# An antibody Fv against an anti-sigma factor antagonist

The target was an anti-sigma factor antagonist from the PVC group.

Target sequence: MALVLKVVESKPRVFMVSLTGKLDSATYPALEEKIDYLISEGGAKVITLDLAELEFISSMGVRVMFKAKKDLARTGGSLFLARVPPPVAKVLEIISALPSMRIFSSVEELDAYLAKMQKEPGGA

Starting Fv, with heavy (H:) and light (L:) chains each numbered sequentially: VH: EVQLQESGPGLVKPSETLSLTCTVSGFSVRHSRVSWVRQPPGKGLEWLGVMGSRGRTTYNSVFKSRLTISKDNSKNQVSLKLSSVTAADTAVYYCARDDFILDALLYWGQGTLVTVSS VL: DIVLTQSPDSLAVSLGERATINCRASESVTVRDITVLHWFQQKPGQPPKLLIYRGSDRASGIPDRFSGSGSRTDFTLTISSLQAEDVAVYYCHQYFSEPATFGGGTKVEIK

All structures and outcomes here were predicted by computation, not measured in experiments.

## CDR-L1 and the target's strands

Trial 1 made the edit L:Ile34Leu, and the predicted consequence for complex formation was a loss. In CDR-L1, isoleucine had packed on Lys6 and Val8 of the target (whose residues carry no prefix). Leucine kept only Lys6, and the salt bridge from H:Asp103 to Lys6 disappeared. The differently branched side chain seemed to fit this pose less well.

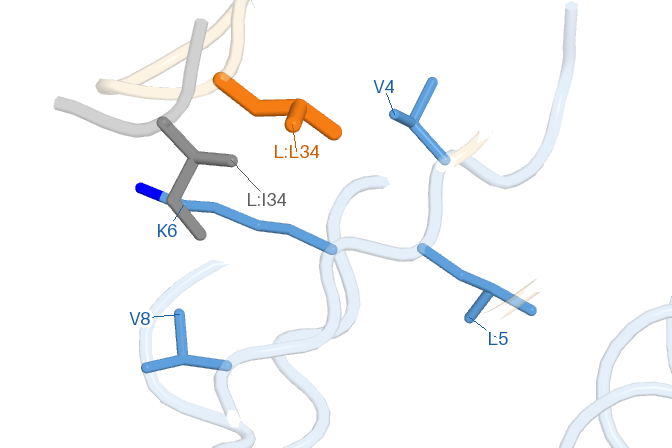
L:Ile34Leu near target Val4, Lys6 and Val8, with the old side chain gray, the new one orange and target residues blue. Each close-up shows one of several predicted models, with close polar atoms joined by dashes; only those that persist from model to model count as bonds in the text.

After L:Arg32His in trial 2, predicted binding was reduced. Arginine had hydrogen-bonded to Ser18 and formed salt bridges with Asp50 and Glu53, despite lying near Arg83. Histidine, shorter and mostly uncharged, merely rested against Glu53, and the lost polar contacts may explain the decline.

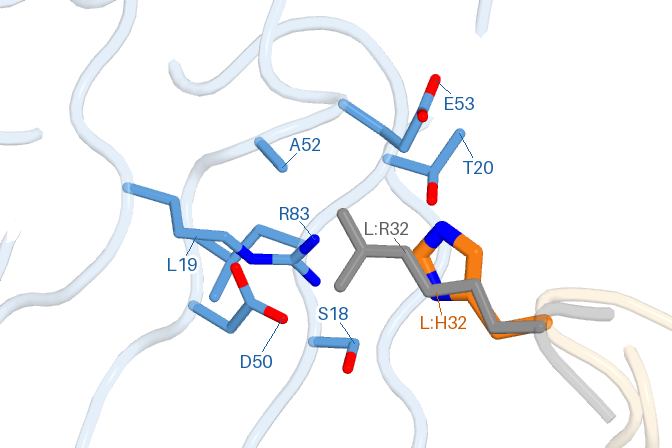
L:Arg32His near target Ser18, Asp50, Glu53 and Arg83.

With L:Ile34Arg in trial 3, modelled affinity trailed far behind that of the working design, still the starting Fv. Arginine reached Val4, Thr20 and Glu53, but placed a positive charge beside Lys6. The pose shifted, and H:Arg97 lost its salt bridge to Glu41. A new bridge to Glu53 apparently could not offset the repulsion and displacement.

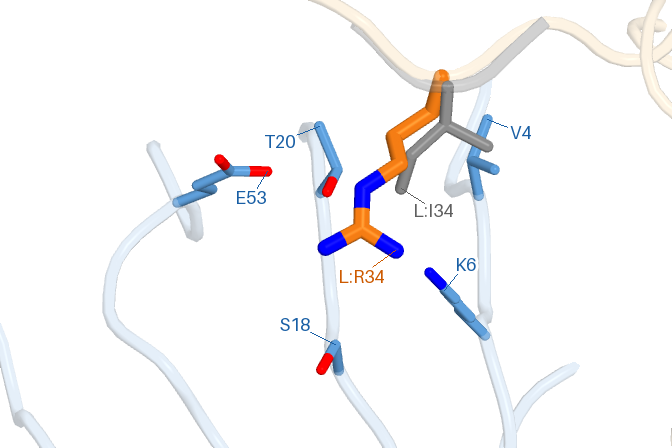
L:Ile34Arg near target Lys6, Thr20 and Glu53, with the old binder overlaid on the new pose.

## The heavy-chain loops and the helical face

As I read the prediction, H:Phe100Gln in trial 4 was a gain for binding. This CDR-H3 phenylalanine had packed on Glu33, Lys34 and Tyr37. Glutamine kept the Tyr37 packing and the backbone hydrogen bond to Lys34, while CDR-H1 gained hydrogen bonds from H:Ser28 to Glu41 and from H:His31 to Ser40, though some polar contacts elsewhere were lost. A slimmer side chain may have let the heavy chain settle better against the helix. This variant became the working design.

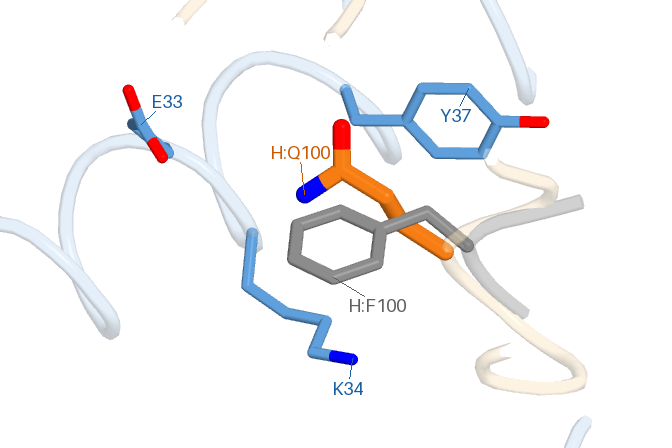
H:Phe100Gln near target Glu33, Lys34 and Tyr37.

Trial 5 combined H:His31Tyr, H:Ser53Ala and H:Gln100Arg, which, according to the model, likely diminished binding greatly. Tyrosine gave up histidine's hydrogen bonds to Asp36 and Ser40, while alanine in CDR-H2 preserved the backbone bond to Glu33. Arginine retained glutamine's contacts but brought a positive charge close to Lys34. Repulsion was plausible, though this trial could not separate the edits.

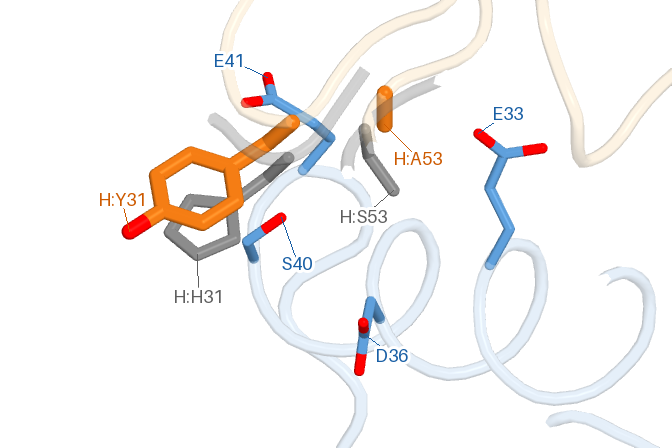
H:His31Tyr and H:Ser53Ala near target Glu33, Asp36, Ser40 and Glu41.

## Around the rim, from CDR-H1 to CDR-L1

In trial 6, the variant with H:Ser28Gln, L:Arg32Asn and L:Asp33Arg was predicted to bind about as well as the working design. H:Gln28 kept the bond to Glu41, which ran through the backbone. L:Asn32 exchanged a salt bridge with Glu53 for a hydrogen bond to Thr20. L:Arg33 lost the bridge that aspartate had made with Lys6, but H:Asp103 regained its own, perhaps compensating.

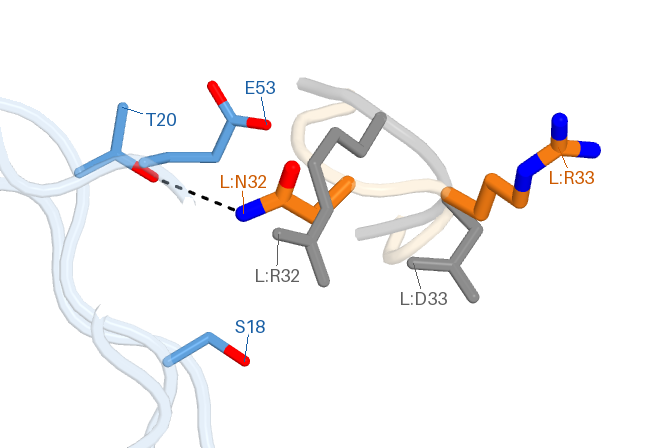
L:Arg32Asn and L:Asp33Arg near target Ser18, Thr20 and Glu53, with the old binder overlaid on the new pose.

Trial 7 tested H:His31Tyr alone, with no clear computed consequence for complex formation. Tyrosine touched only Ser40, giving up histidine's hydrogen bonds and its packing on Asp36 and Glu41. H:Arg54 formed a salt bridge with Asp36, which may have made up the difference.

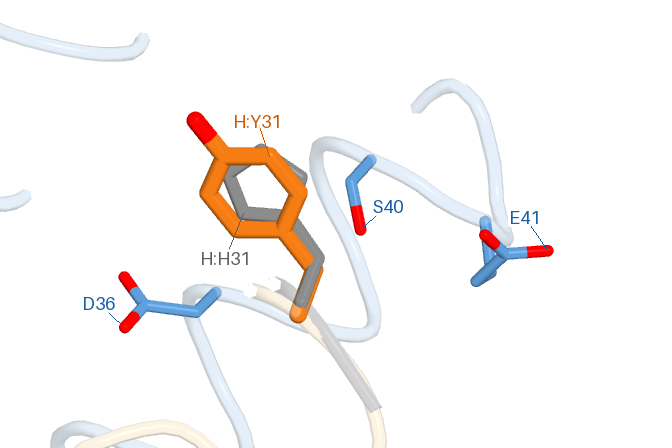
H:His31Tyr near target Asp36, Ser40 and Glu41.

After H:His31Tyr, H:Gln100Leu and H:Leu106Asp in trial 8, modelled binding was essentially unchanged. Tyrosine again touched only Ser40, and H:106 made no lasting target contact with either side chain. H:Leu100 kept the Lys34 backbone bond and packed on Glu33 and Tyr37. In this combination at least, the position did not need a polar side chain.

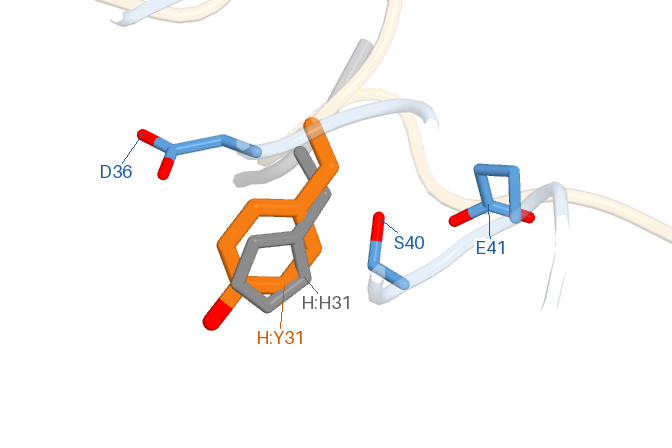
H:His31Tyr near target Asp36, Ser40 and Glu41.

The predicted affinity with H:Asp99Asn in trial 9 roughly equalled that of the working design. Both side chains only grazed Tyr37 from CDR-H3, so the negative charge seemed to contribute little.

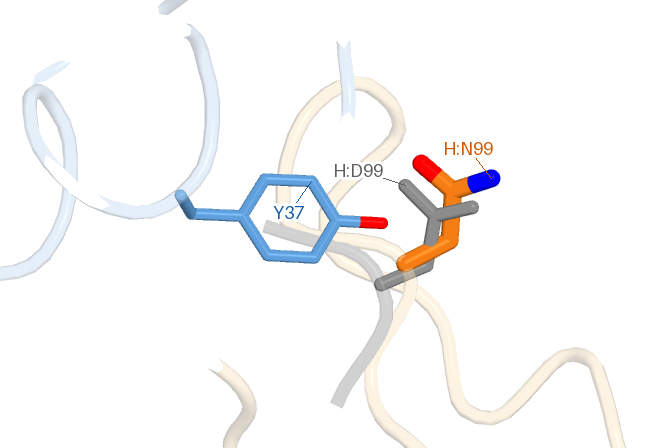
H:Asp99Asn near target Tyr37.

I read L:Val31Arg in trial 10 as making no real difference to predicted binding. Arginine traded valine's packing on Val4 for packing on Thr20 and a salt bridge with Glu55. An exposed ion pair competes with water, which may be why it brought no benefit.

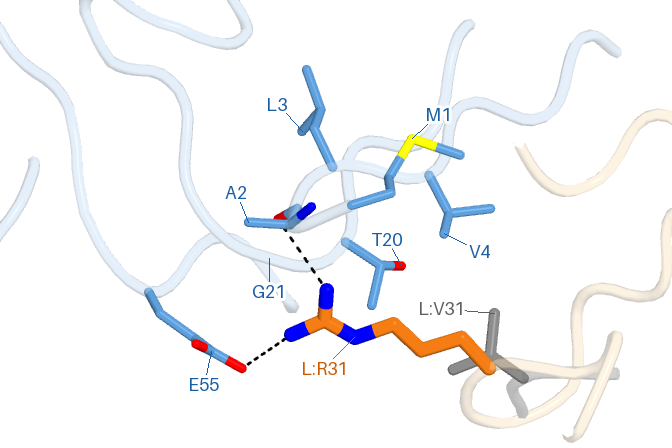
L:Val31Arg near target Val4, Thr20 and Glu55.

According to the model, H:Ser53Ala in trial 11 likely had little effect on binding. Alanine kept the backbone bond to Glu33 and packed against it, so the hydroxyl appeared dispensable. With this edit and H:His31Tyr each tolerated alone, H:Gln100Arg became the main suspect for trial 5, although it was never isolated.

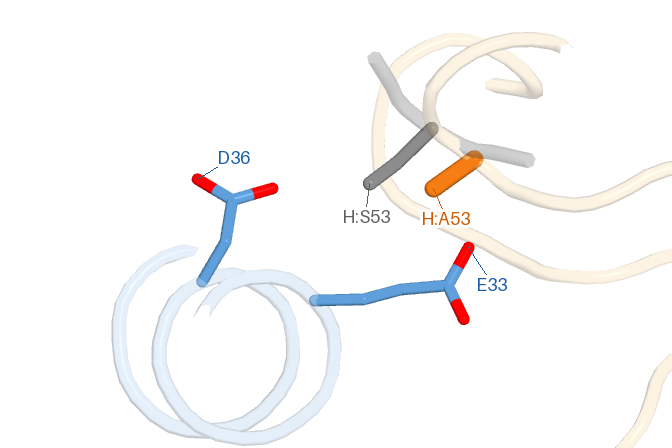
H:Ser53Ala near target Glu33 and Asp36.

In trial 12, the variant with H:Ser53Thr, H:Arg56Glu and L:Asp33Thr was impaired in predicted binding. H:Thr53 added a hydrogen bond and packing with Glu33. However, H:56, which had only brushed Pro29, now put a negative charge near Glu33, and L:Thr33 lost the salt bridge to Lys6. Since trial 6 had tolerated losing that bridge, repulsion at Glu33 seemed the likelier cause, though it was unproven.

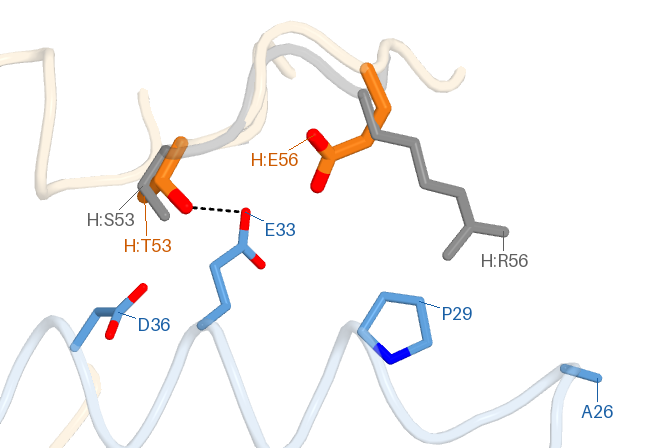
H:Ser53Thr and H:Arg56Glu near target Pro29, Glu33 and Asp36.

## CDR-H3, CDR-H2 and the light-chain loops

Trial 13 combined H:Asp99Asn, L:Ile34Leu and L:Ala100His, and the predicted consequence for complex formation was a gain. H:Asn99 still only grazed Tyr37, L:Leu34 kept Lys6 but lost Val4, and L:His100 in CDR-L3, like the alanine before it, had no lasting target contact. Nearby, L:Val31 gained packing on Thr20.

These contacts did not explain the improvement. H:Asp99Asn alone had been neutral, L:Ile34Leu had hurt the starting Fv, and L:Ala100His was never tested alone, so no single edit could take the credit. All three were carried into the working design.

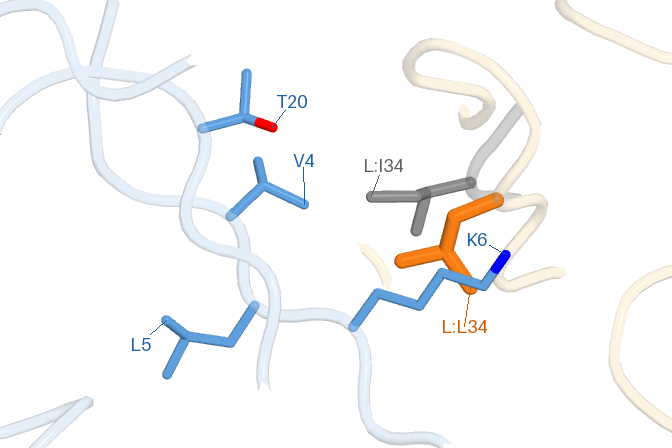
L:Ile34Leu near target Val4, Lys6 and Thr20.

After L:Val31Arg in trial 14, computed binding stayed about the same. This time arginine kept valine's packing on Val4 and Thr20, adding a bridge to Glu55 and a hydrogen bond to the Ala2 backbone. As in trial 10, extra polar contacts at this edge seemed to count for little.

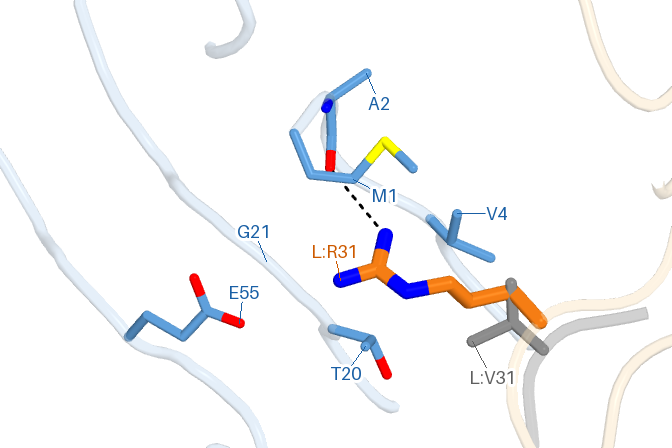
L:Val31Arg near target Ala2, Val4, Thr20 and Glu55.

Modelled affinity with H:Gly52Lys in trial 15 roughly matched that of the working design. Although a positive charge might have suited Glu33, this CDR-H2 lysine scarcely touched it, just like glycine, and formed no salt bridge.

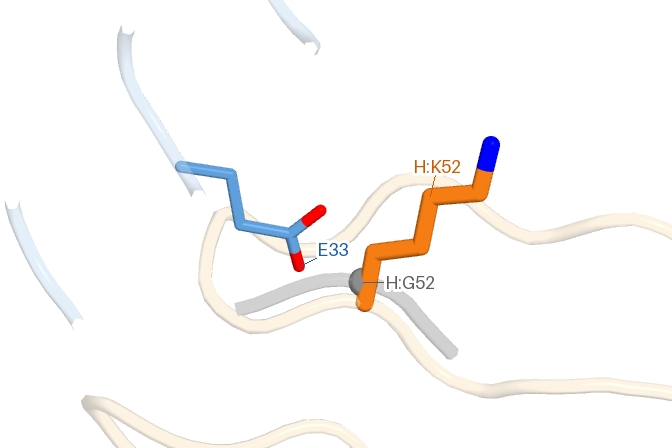
H:Gly52Lys near target Glu33.

I read trial 16, with H:Phe27Tyr, H:Arg97Asp and H:Asp98Pro, as a predicted loss for binding. H:27 remained at the fringe of Glu41, and H:Pro98 lost a faint touch on Tyr37. H:Asp97 gave up both arginine's packing on Tyr37 and its salt bridge with Glu41, while H:His31 lost its hydrogen bond to Ser40. The charge reversal was the most obvious explanation, but proline could also have reshaped CDR-H3.

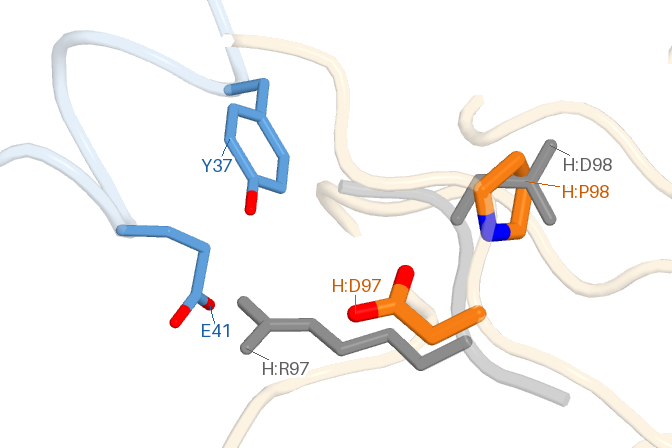
H:Arg97Asp and H:Asp98Pro near target Tyr37 and Glu41.

According to the model, L:Arg32Asn in trial 17 likely left binding about the same. Arginine by now only packed on Glu53, and asparagine replaced that with a hydrogen bond to Thr20. Unlike in trial 2, there were no salt bridges to lose, which may explain the tolerance.

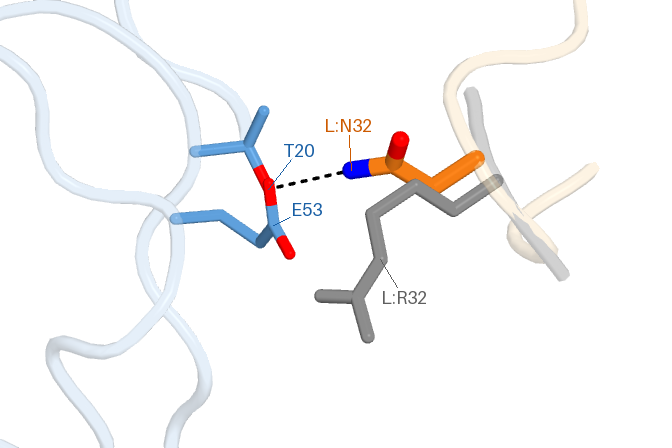
L:Arg32Asn near target Thr20 and Glu53.

## The interface as a whole

The best design came from trial 13 and carried H:Asp99Asn, H:Phe100Gln, L:Ile34Leu and L:Ala100His. It was predicted to bind better than the starting Fv, with a confidently modelled interface.

Final sequence: VH: EVQLQESGPGLVKPSETLSLTCTVSGFSVRHSRVSWVRQPPGKGLEWLGVMGSRGRTTYNSVFKSRLTISKDNSKNQVSLKLSSVTAADTAVYYCARDNQILDALLYWGQGTLVTVSS VL: DIVLTQSPDSLAVSLGERATINCRASESVTVRDLTVLHWFQQKPGQPPKLLIYRGSDRASGIPDRFSGSGSRTDFTLTISSLQAEDVAVYYCHQYFSEPHTFGGGTKVEIK

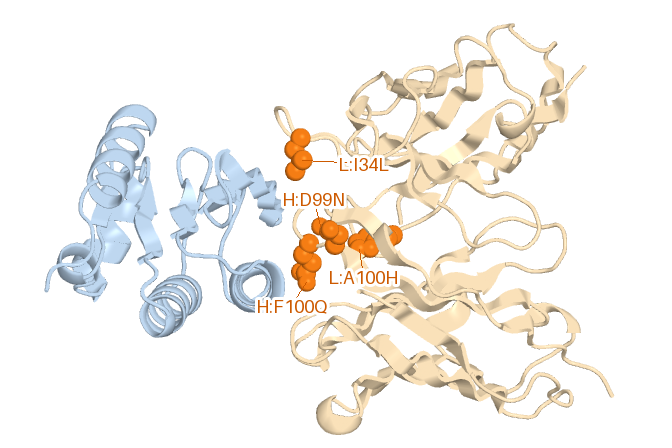
The final complex, with the target pale blue, the binder pale orange and side chains differing from the start as orange spheres.

The predictions favored positive side chains facing the acidic helix: H:Arg33 at Glu33, H:Arg54 at Glu32, and H:Arg97 at Glu41 and Tyr37. Hydrophobic H:Ile101, which was never varied, packed among Val7, Phe15, Tyr37 and Leu38. At H:100, glutamine was preferred to phenylalanine, and leucine was tolerated in combination. H:His31 bonded to Asp36 and Ser40 but could be replaced by tyrosine, while H:53 needed only its backbone bond to Glu33.

The target's lysines were met by acids, H:Asp103 at Lys34 and L:Asp33 at Lys6, though the latter appeared replaceable. Along the strands, L:Arg54 bonded to the Val7 backbone and L:Phe96 packed on Val4. The predictions favored an aliphatic residue at L:34, with the choice of isoleucine or leucine depending on context, and did not reward arginine at L:31.

They argued against arginine at L:34 beside Lys6, and against histidine at L:32 where it displaced salt bridges. Less certainly, because these edits came in groups, they also disfavored a positive charge at H:100 beside Lys34 and a negative charge at H:56 or H:97 facing the acidic helix.